Mutations in a minibinder against NsrR

The target is the bacterial HTH-type transcriptional regulator NsrR.

Target sequence: MRLTLYTDYSLRTLIYLGAKEDGQLSTIQEISEAYNISKNHLMKVTHQLGLLGYIETIRGRGGGIRLAIDPKSITIGEIVRHTEEDFHLVECFDKENNLCKIAPECQLKGVLYEALQAYLTVLDRYTLDDFLHSKEKLMALLLGK

Starting binder sequence: DEEREELLRKIRRLLKRIEKLLEEDGSSEDYREIFKRFKKYFEDIEEYPVGDKDPEFLLKALTRFKKVVEKERRRR

Predicted complex (target, then binder):
């Protein structure tokens, strides 16, 4: 199982914004430089995070982005569920004709569902805040100091 | 099960409210695409639940999304 680039960049963006002091705005340029991620990718990522309500954008000169949620109120599992388009492990469930012809593989689908459940259950135990314990240390690493 | 069904009913009602908001003037295609993904996720939960907390997480996400839609409408 592999997370998409969109989910990876979304998690990195949320961690970066969470490591900032309360009320501080960040620019796409800042985040691009911190992670060496293209500005074009980050524009798309931040737009989608805004639509999901995870960040807010302050328009105009001197504007920027910041978290719109309390990092203690959201789990990694919740973020992954809403930034992943789907979990490809279950794509074979959509092929009804093939499912009828491969009855022994129905047991494999059950095992794969169990594995996905275990994966998400682990991520549900951790909030965004759990990765923000040492904000000063995080910022030093991200800014190359 | 009864708690799950109550959550599913709440999600259905919330989806209807958001759909009405999006039909009003000013909603962009981006908001409608996010809403469509939430509807598909709900249909998947009804057929193939992925995790025990999926209805709870979807309800939270829709509640948050509704606020985003309402705030954008006020800006217009």
């Amino acid at each position: 199982m592999r997370l998409t680039l969109y989910t990876d960049y979304s998690l990195r963006t949320l961690i970066y914004l969470g490591a900032k002091e309360d009320g501080q705005l960040s620019t796409i340029q800042e985040i691009s430089e911190a992670y060496n991620i293209s500005k074009n990718h980050l524009m798309k990522v931040t737009h989608q995070l805004g639509l999901l309500g995870y960040i807010e954008t302050i328009r105009g000169r001197g504007g920027g982005i910041r978290l719109a949620i309390d990092p203690k109120s959201i789990t990694i599992g919740e973020i992954v569920r809403h930034t992943e388009e789907d979990f490809h492990l279950v794509e074979c469930f959509d092929k009804e004709n093939n499912l009828c012809k491969i009855a022994p593989e129905c047991q494999l689908k059950g095992v794969l569902y169990e594995a996905l459940q275990a994966y998400l259950t682990v991520l549900d135990r951790y909030t965004l805040d759990d990765f923000l314990h040492s904000k000063e240390k995080l910022m030093a690493l991200l800014l190359g100091k | 099960d009864e708690e799950r069904e109550e959550l599913l009913r709440k999600i259905r009602r919330l989806l209807k409210r958001i759909e009405k908001l999006l039909e009003e003037d000013g909603s962009s295609e981006d908001y409608r695409e996010i809403f469509k993904r939430f509807k598909k996720y709900f249909e998947d939960i009804e057929e193939y639940p992925v995790g025990d907390k999926d209805p709870e997480f979807l309800l939270k996400a829709l509640t948050r999304f509704k606020k985003v839609v309402e705030k954008e409408r006020r800006r217009r």

All structures and outcomes here come from computed models of the complex, not from measurements.

1. The starting binder receives F to L at position 42 and D to R at position 44, both in helix 2, and F to Y at position 57 in helix 3. The predicted effect is positive, and this becomes the running best. Y57 keeps the ring against target E78, R81 and D124, while its hydroxyl allows new hydrogen bonds to target T75 and D124. R44 reaches the backbone of target E85, and position 42 stays off the interface. The added bonds plausibly help, though no mutation is tested alone.

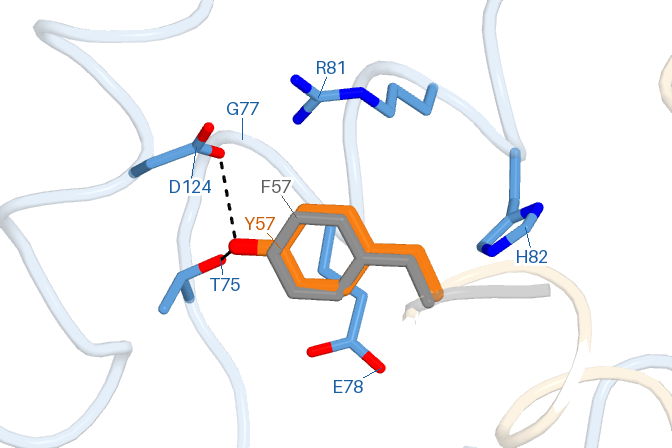
F to Y at binder position 57, with the old side chain gray, the new one orange, and target residues including T75, E78, R81 and D124 blue. Dashes in these pictures mark polar contacts in a single prediction; some don't hold up in repeat predictions, and the text doesn't count them.

2. With Y to K at loop position 48 and K to Y at position 60 in helix 3, the design ranks lower than the running best. K48 still lies against target Y113 but loses the hydrogen bond to target K109. Y60 touches target E78, yet gives up lysine's salt bridge to it and the hydrogen bond to the backbone of target S73. Losing a positive charge beside that glutamate is a likely cost.

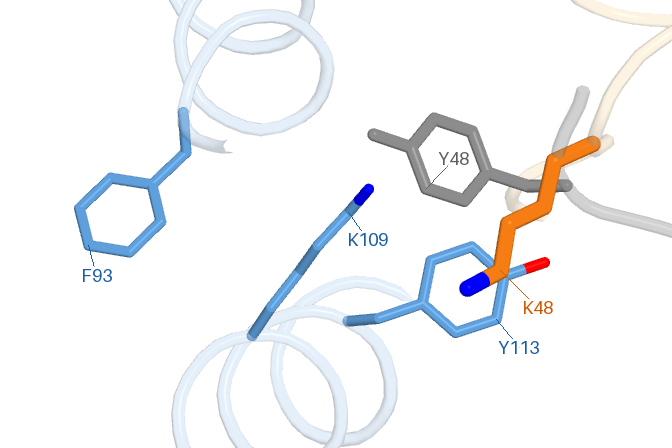
Y to K at binder position 48, with target F93, K109 and Y113.

3. R to E at position 37 in helix 2, V to I at loop position 50 and K to Y at position 60 together decrease predicted affinity sharply. Position 37 only grazes the target with either residue. I50 gains contact with target L116 and L120 and backbone hydrogen bonds to target Y113 and Q117. Y60, however, again loses both of lysine's polar links and now hardly reaches target E78. Its presence in two weaker designs makes it the main suspect.

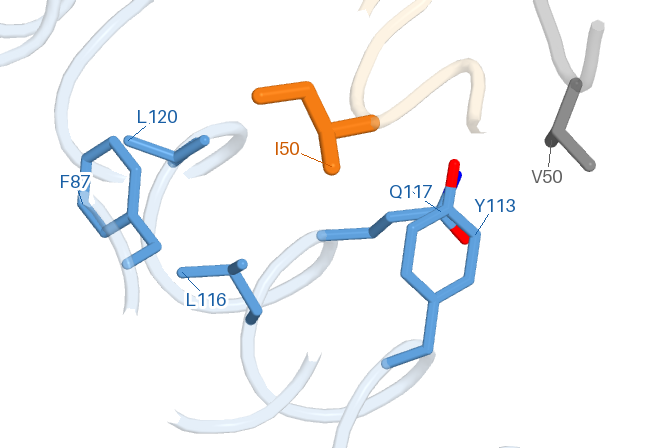
V to I at binder position 50, with the old binder laid onto the new pose, beside target Y113, L116, Q117 and L120.

4. E to R at position 47, at the end of helix 2, is predicted to be harmless but brings no gain, so the running best stays. E47 rests against target K95 and forms a salt bridge with target K109, whereas R47 makes no lasting contact. An acid suits these lysines better, but the pairing appears dispensable.

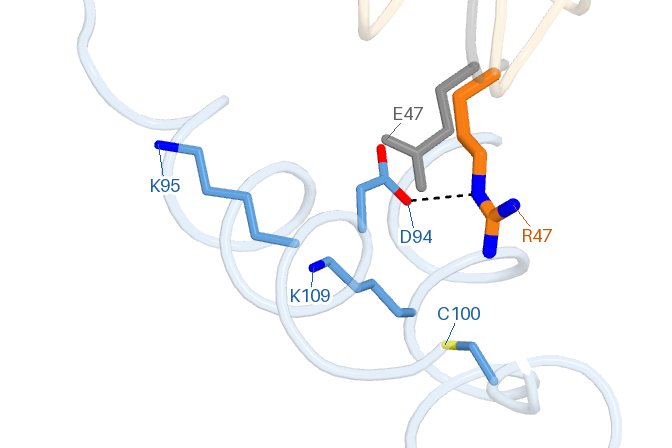
E to R at binder position 47, with target D94, K95, C100 and K109.

5. Helix 3 takes K to G at position 53 and A to V at position 61. The predicted effect is strongly negative. G53 loses only a faint contact with target D124. V61 keeps alanine's contact with target H82 and adds E78, while binder V68, farther along the helix, leaves target L51. The branched valine may crowd the interface and shift the helix, although glycine could also loosen its start.

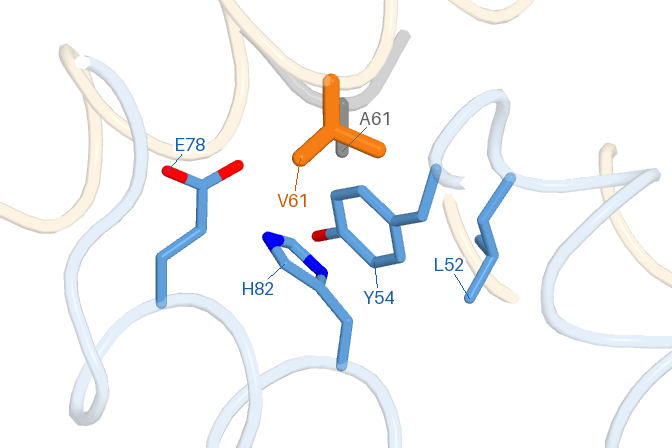
A to V at binder position 61, with target L52, Y54, E78 and H82.

6. Y to H at position 31 in helix 2 and Y to N at position 48 leave predicted affinity about unchanged, and neither is kept. The smaller H31 only brushes target L51, which binder D30 now contacts. N48 trades tyrosine's contacts with target K109 and Y113 for a hydrogen bond to Y113. Neither tyrosine seems essential, which further implicates position 60 in design 2.

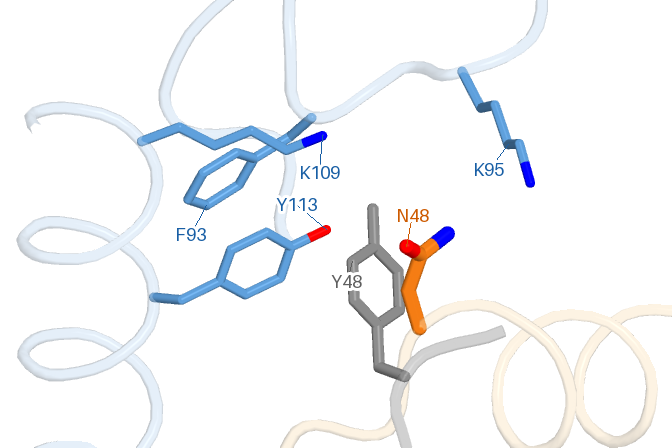
Y to N at binder position 48, with target K95, K109 and Y113.

7. The mutations are E to R at position 2 in helix 1, and D to N at position 30 and Y to R at position 41 in helix 2. Predicted affinity decreases. Position 2 is away from the target, and N30 preserves the hydrogen bond to target H47. R41 replaces a ring lying against target R81 and H82 with hydrogen bonds to H82 and the R81 backbone. A positive charge beside R81 may be unfavorable, and binder Y48 and V68 also lose contacts.

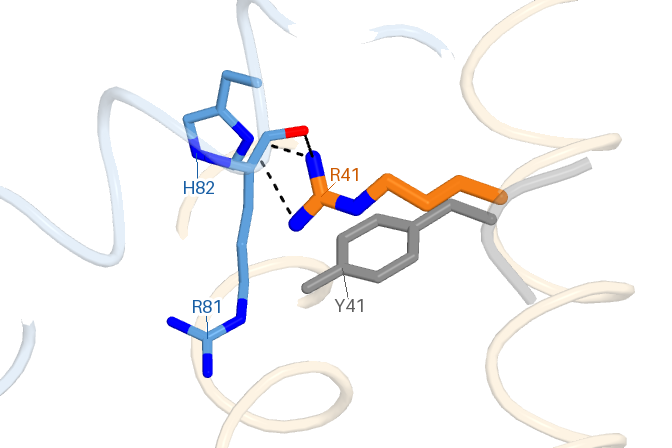
Y to R at binder position 41, with target R81 and H82.

8. F to M at position 38 and Y to N at position 41, in helix 2, join R to M at position 75, near the end of helix 3. The combination is predicted to be harmful. M38 scarcely reaches target L52, which phenylalanine contacts. N41 bonds to the backbone of target R81 but no longer covers R81 and H82. M75 removes a like-charge approach to target R59, yet the loss of two rings probably outweighs any relief.

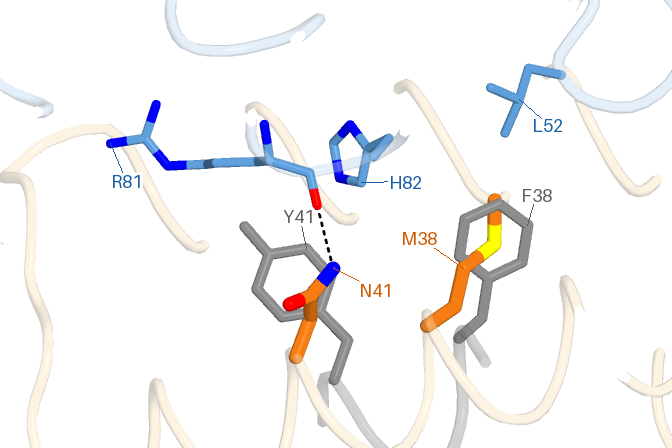
Y to N at binder position 41 and F to M at position 38, with target L52, R81 and H82.

9. After I to S at position 34 in helix 2 and D to N at position 54 in helix 3, the design ranks far lower. The small, polar S34 nearly loses isoleucine's contact with target L51, and binder V68 leaves that leucine too. N54 still hydrogen-bonds to target R81 but cannot form aspartate's salt bridge. Either the thinner hydrophobic cover or the missing charge could be responsible.

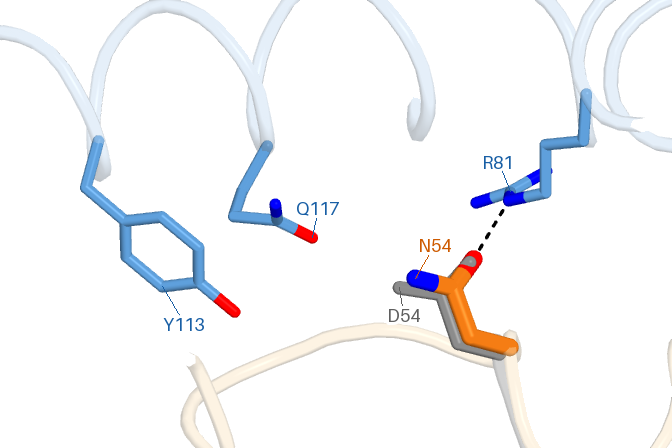
D to N at binder position 54, with target R81, Y113 and Q117.

10. A to G at position 61, on its own, increases predicted affinity and gives a new running best. Alanine sits against target H82, while glycine only skims H82 and E78. Binder F38 now reaches H82, and binder Y57 gains a backbone hydrogen bond with it. Removing the methyl group seems to let these neighbors settle closer, consistent with the poor showing of valine in design 5.

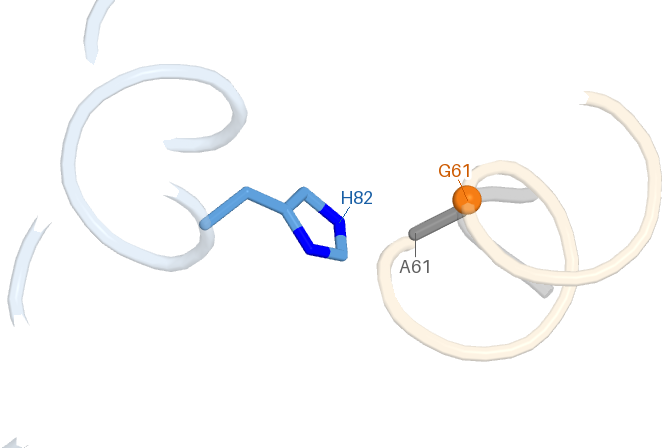
A to G at binder position 61, with target H82.

11. This design combines R to K at position 37, Y to H at position 41 and V to T at position 50. The predicted effect is neutral, and the running best stands. K37 loses the hydrogen bond that arginine now makes to target Q48. H41 keeps a ring on target R81 but leaves H82. T50 exchanges contact with target Y113 for L120 and a backbone hydrogen bond to R81. The losses and gains may simply cancel.

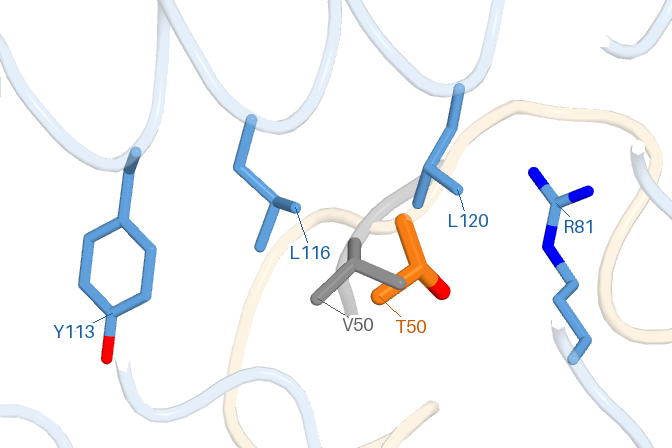
V to T at binder position 50, with target R81, Y113, L116 and L120.

12. I to V at position 34 and V to W at position 50 are together predicted to be helpful, and both enter the running best. V34 maintains the hydrophobic contact with target L51. Where V50 touches only target Y113, the broad indole of W50 spans target R81, F87, L116 and L120. Covering this largely nonpolar patch is the likelier source of the gain, which comes even though binder Y57 loses its hydrogen bond to target D124.

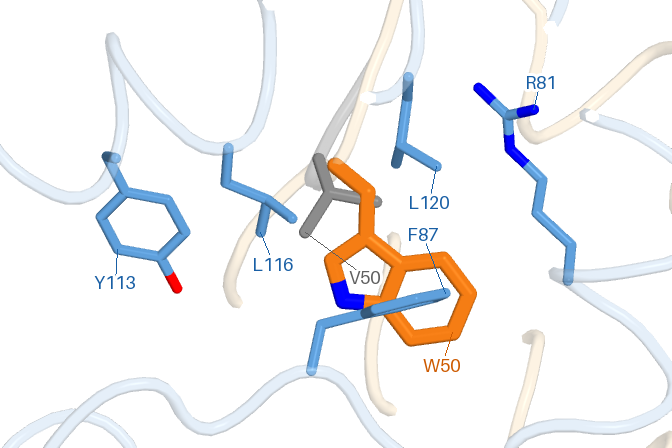
V to W at binder position 50, with target R81, F87, Y113, L116 and L120.

13. P to G at loop position 49 accompanies Y to L at position 57 and K to E at position 60. Predicted affinity drops steeply. G49 gives up proline's light contact with target Y113 and Q117. L57 retains target E78 and R81 but loses G77, D124 and the hydrogen bonds with T75 and H82. E60 turns the salt bridge with target E78 into a meeting of two negative charges. Both helix 3 mutations probably contribute.

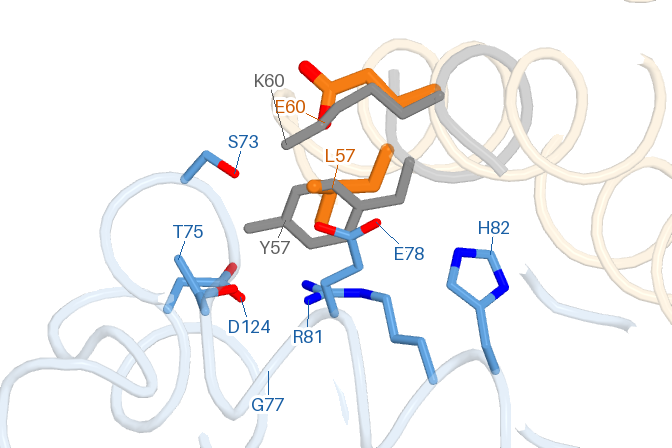
Y to L at binder position 57 and K to E at position 60, with target S73, T75, E78, R81, H82 and D124.

14. Y to M at position 31, G to P at loop position 51 and L to A at position 62 in helix 3 have a negative predicted effect. M31 has less contact with target L51 than tyrosine does, P51 loses glycine's slight touch on target R81, and position 62 remains off the interface. Binder W50 also leaves target R81, F87 and L120. The rigid proline may reshape the loop and displace its neighbor, though this is not tested separately.

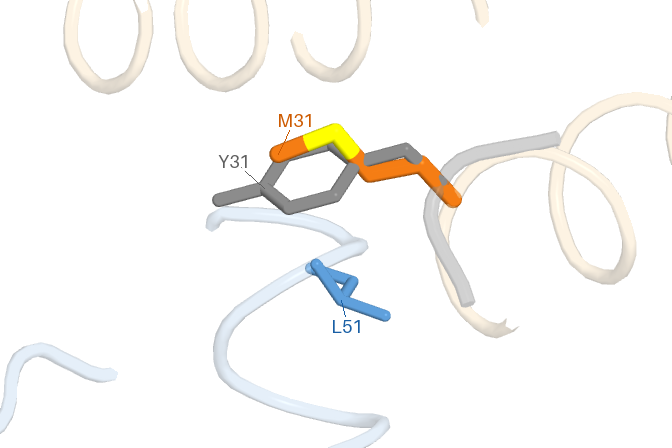
Y to M at binder position 31, with target L51.

15. With Y to E at position 48, plus K to L at position 66 and R to A at position 73 in helix 3, the design ranks level with the running best and is not adopted. E48 stays against target Y113, adds a backbone hydrogen bond with it and forms a salt bridge with target K109. Positions 66 and 73 make no stable target contact before or after. As at position 47, pairing with K109 seems to count for little.

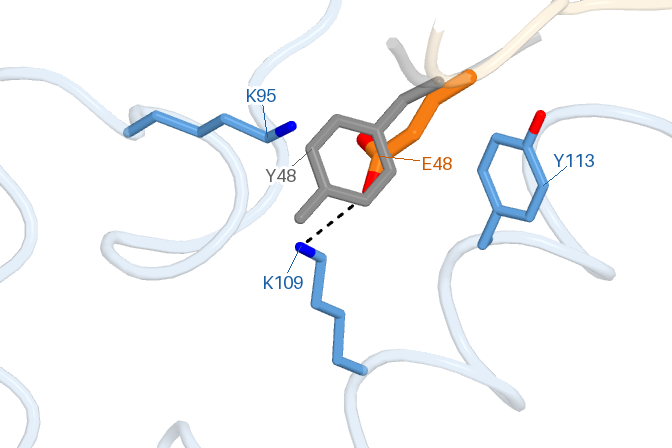
Y to E at binder position 48, with target K95, K109 and Y113.

16. Y to W at position 31, R to H at position 37 and Y to L at position 57 are predicted to be very harmful together. W31 still contacts target L51, and H37 moves its hydrogen bond from target Q48 to H82. L57 sheds the same contacts as in design 13. Because that loss recurs here with binder K60 intact, the missing tyrosine is the most plausible cause.

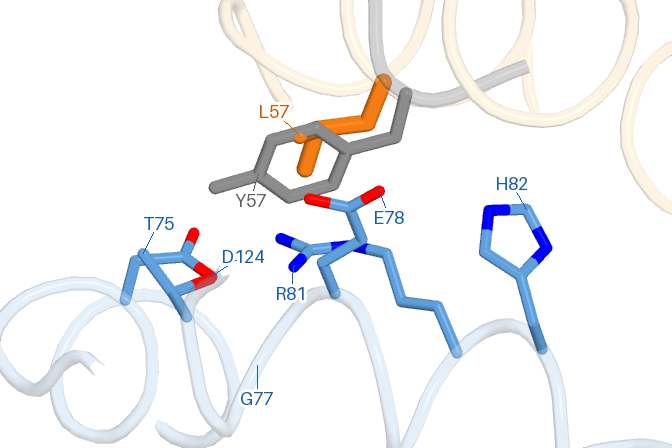
Y to L at binder position 57, with target T75, G77, E78, R81, H82 and D124.

The best design overall is design 12, which ranks far higher than the start and has a confidently predicted interface. It carries I to V at position 34, F to L at 42, D to R at 44, V to W at 50, F to Y at 57 and A to G at 61.

Final binder sequence: DEEREELLRKIRRLLKRIEKLLEEDGSSEDYREVFKRFKKYLERIEEYPWGDKDPEYLLKGLTRFKKVVEKERRRR

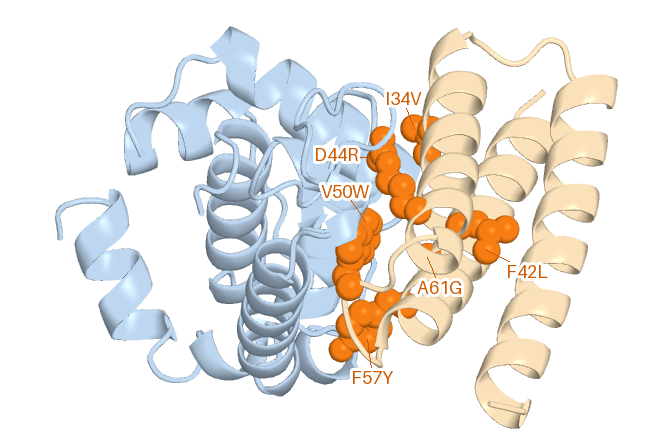
The final complex, with the target pale blue, the binder pale orange and the side chains that differ from the start as orange spheres.

The predictions favor a binder whose helix 3 fits closely around target E78, R81 and H82. That means tyrosine at position 57 to lie across this surface and hydrogen-bond to target T75, lysine at 60 for target E78, and glycine at 61 to leave room by target H82. Binder D54 pairs with target R81, and binder R64, never mutated, adds a second salt bridge to target E78. In the loop, tryptophan is favored at position 50 to cover target F87, L116 and L120. Helix 2 does best with a hydrophobic residue at 34 against target L51 and rings at 38 and 41 along target L52, R81 and H82. Positions 47 and 48 tolerate change.

The predictions argue most consistently against leucine at binder position 57 and against losing the positive charge at 60. They also caution against valine at 61, serine at 34, asparagine at 54, proline at 51 and removal of the rings at 38 and 41, though each of these appears only alongside other mutations.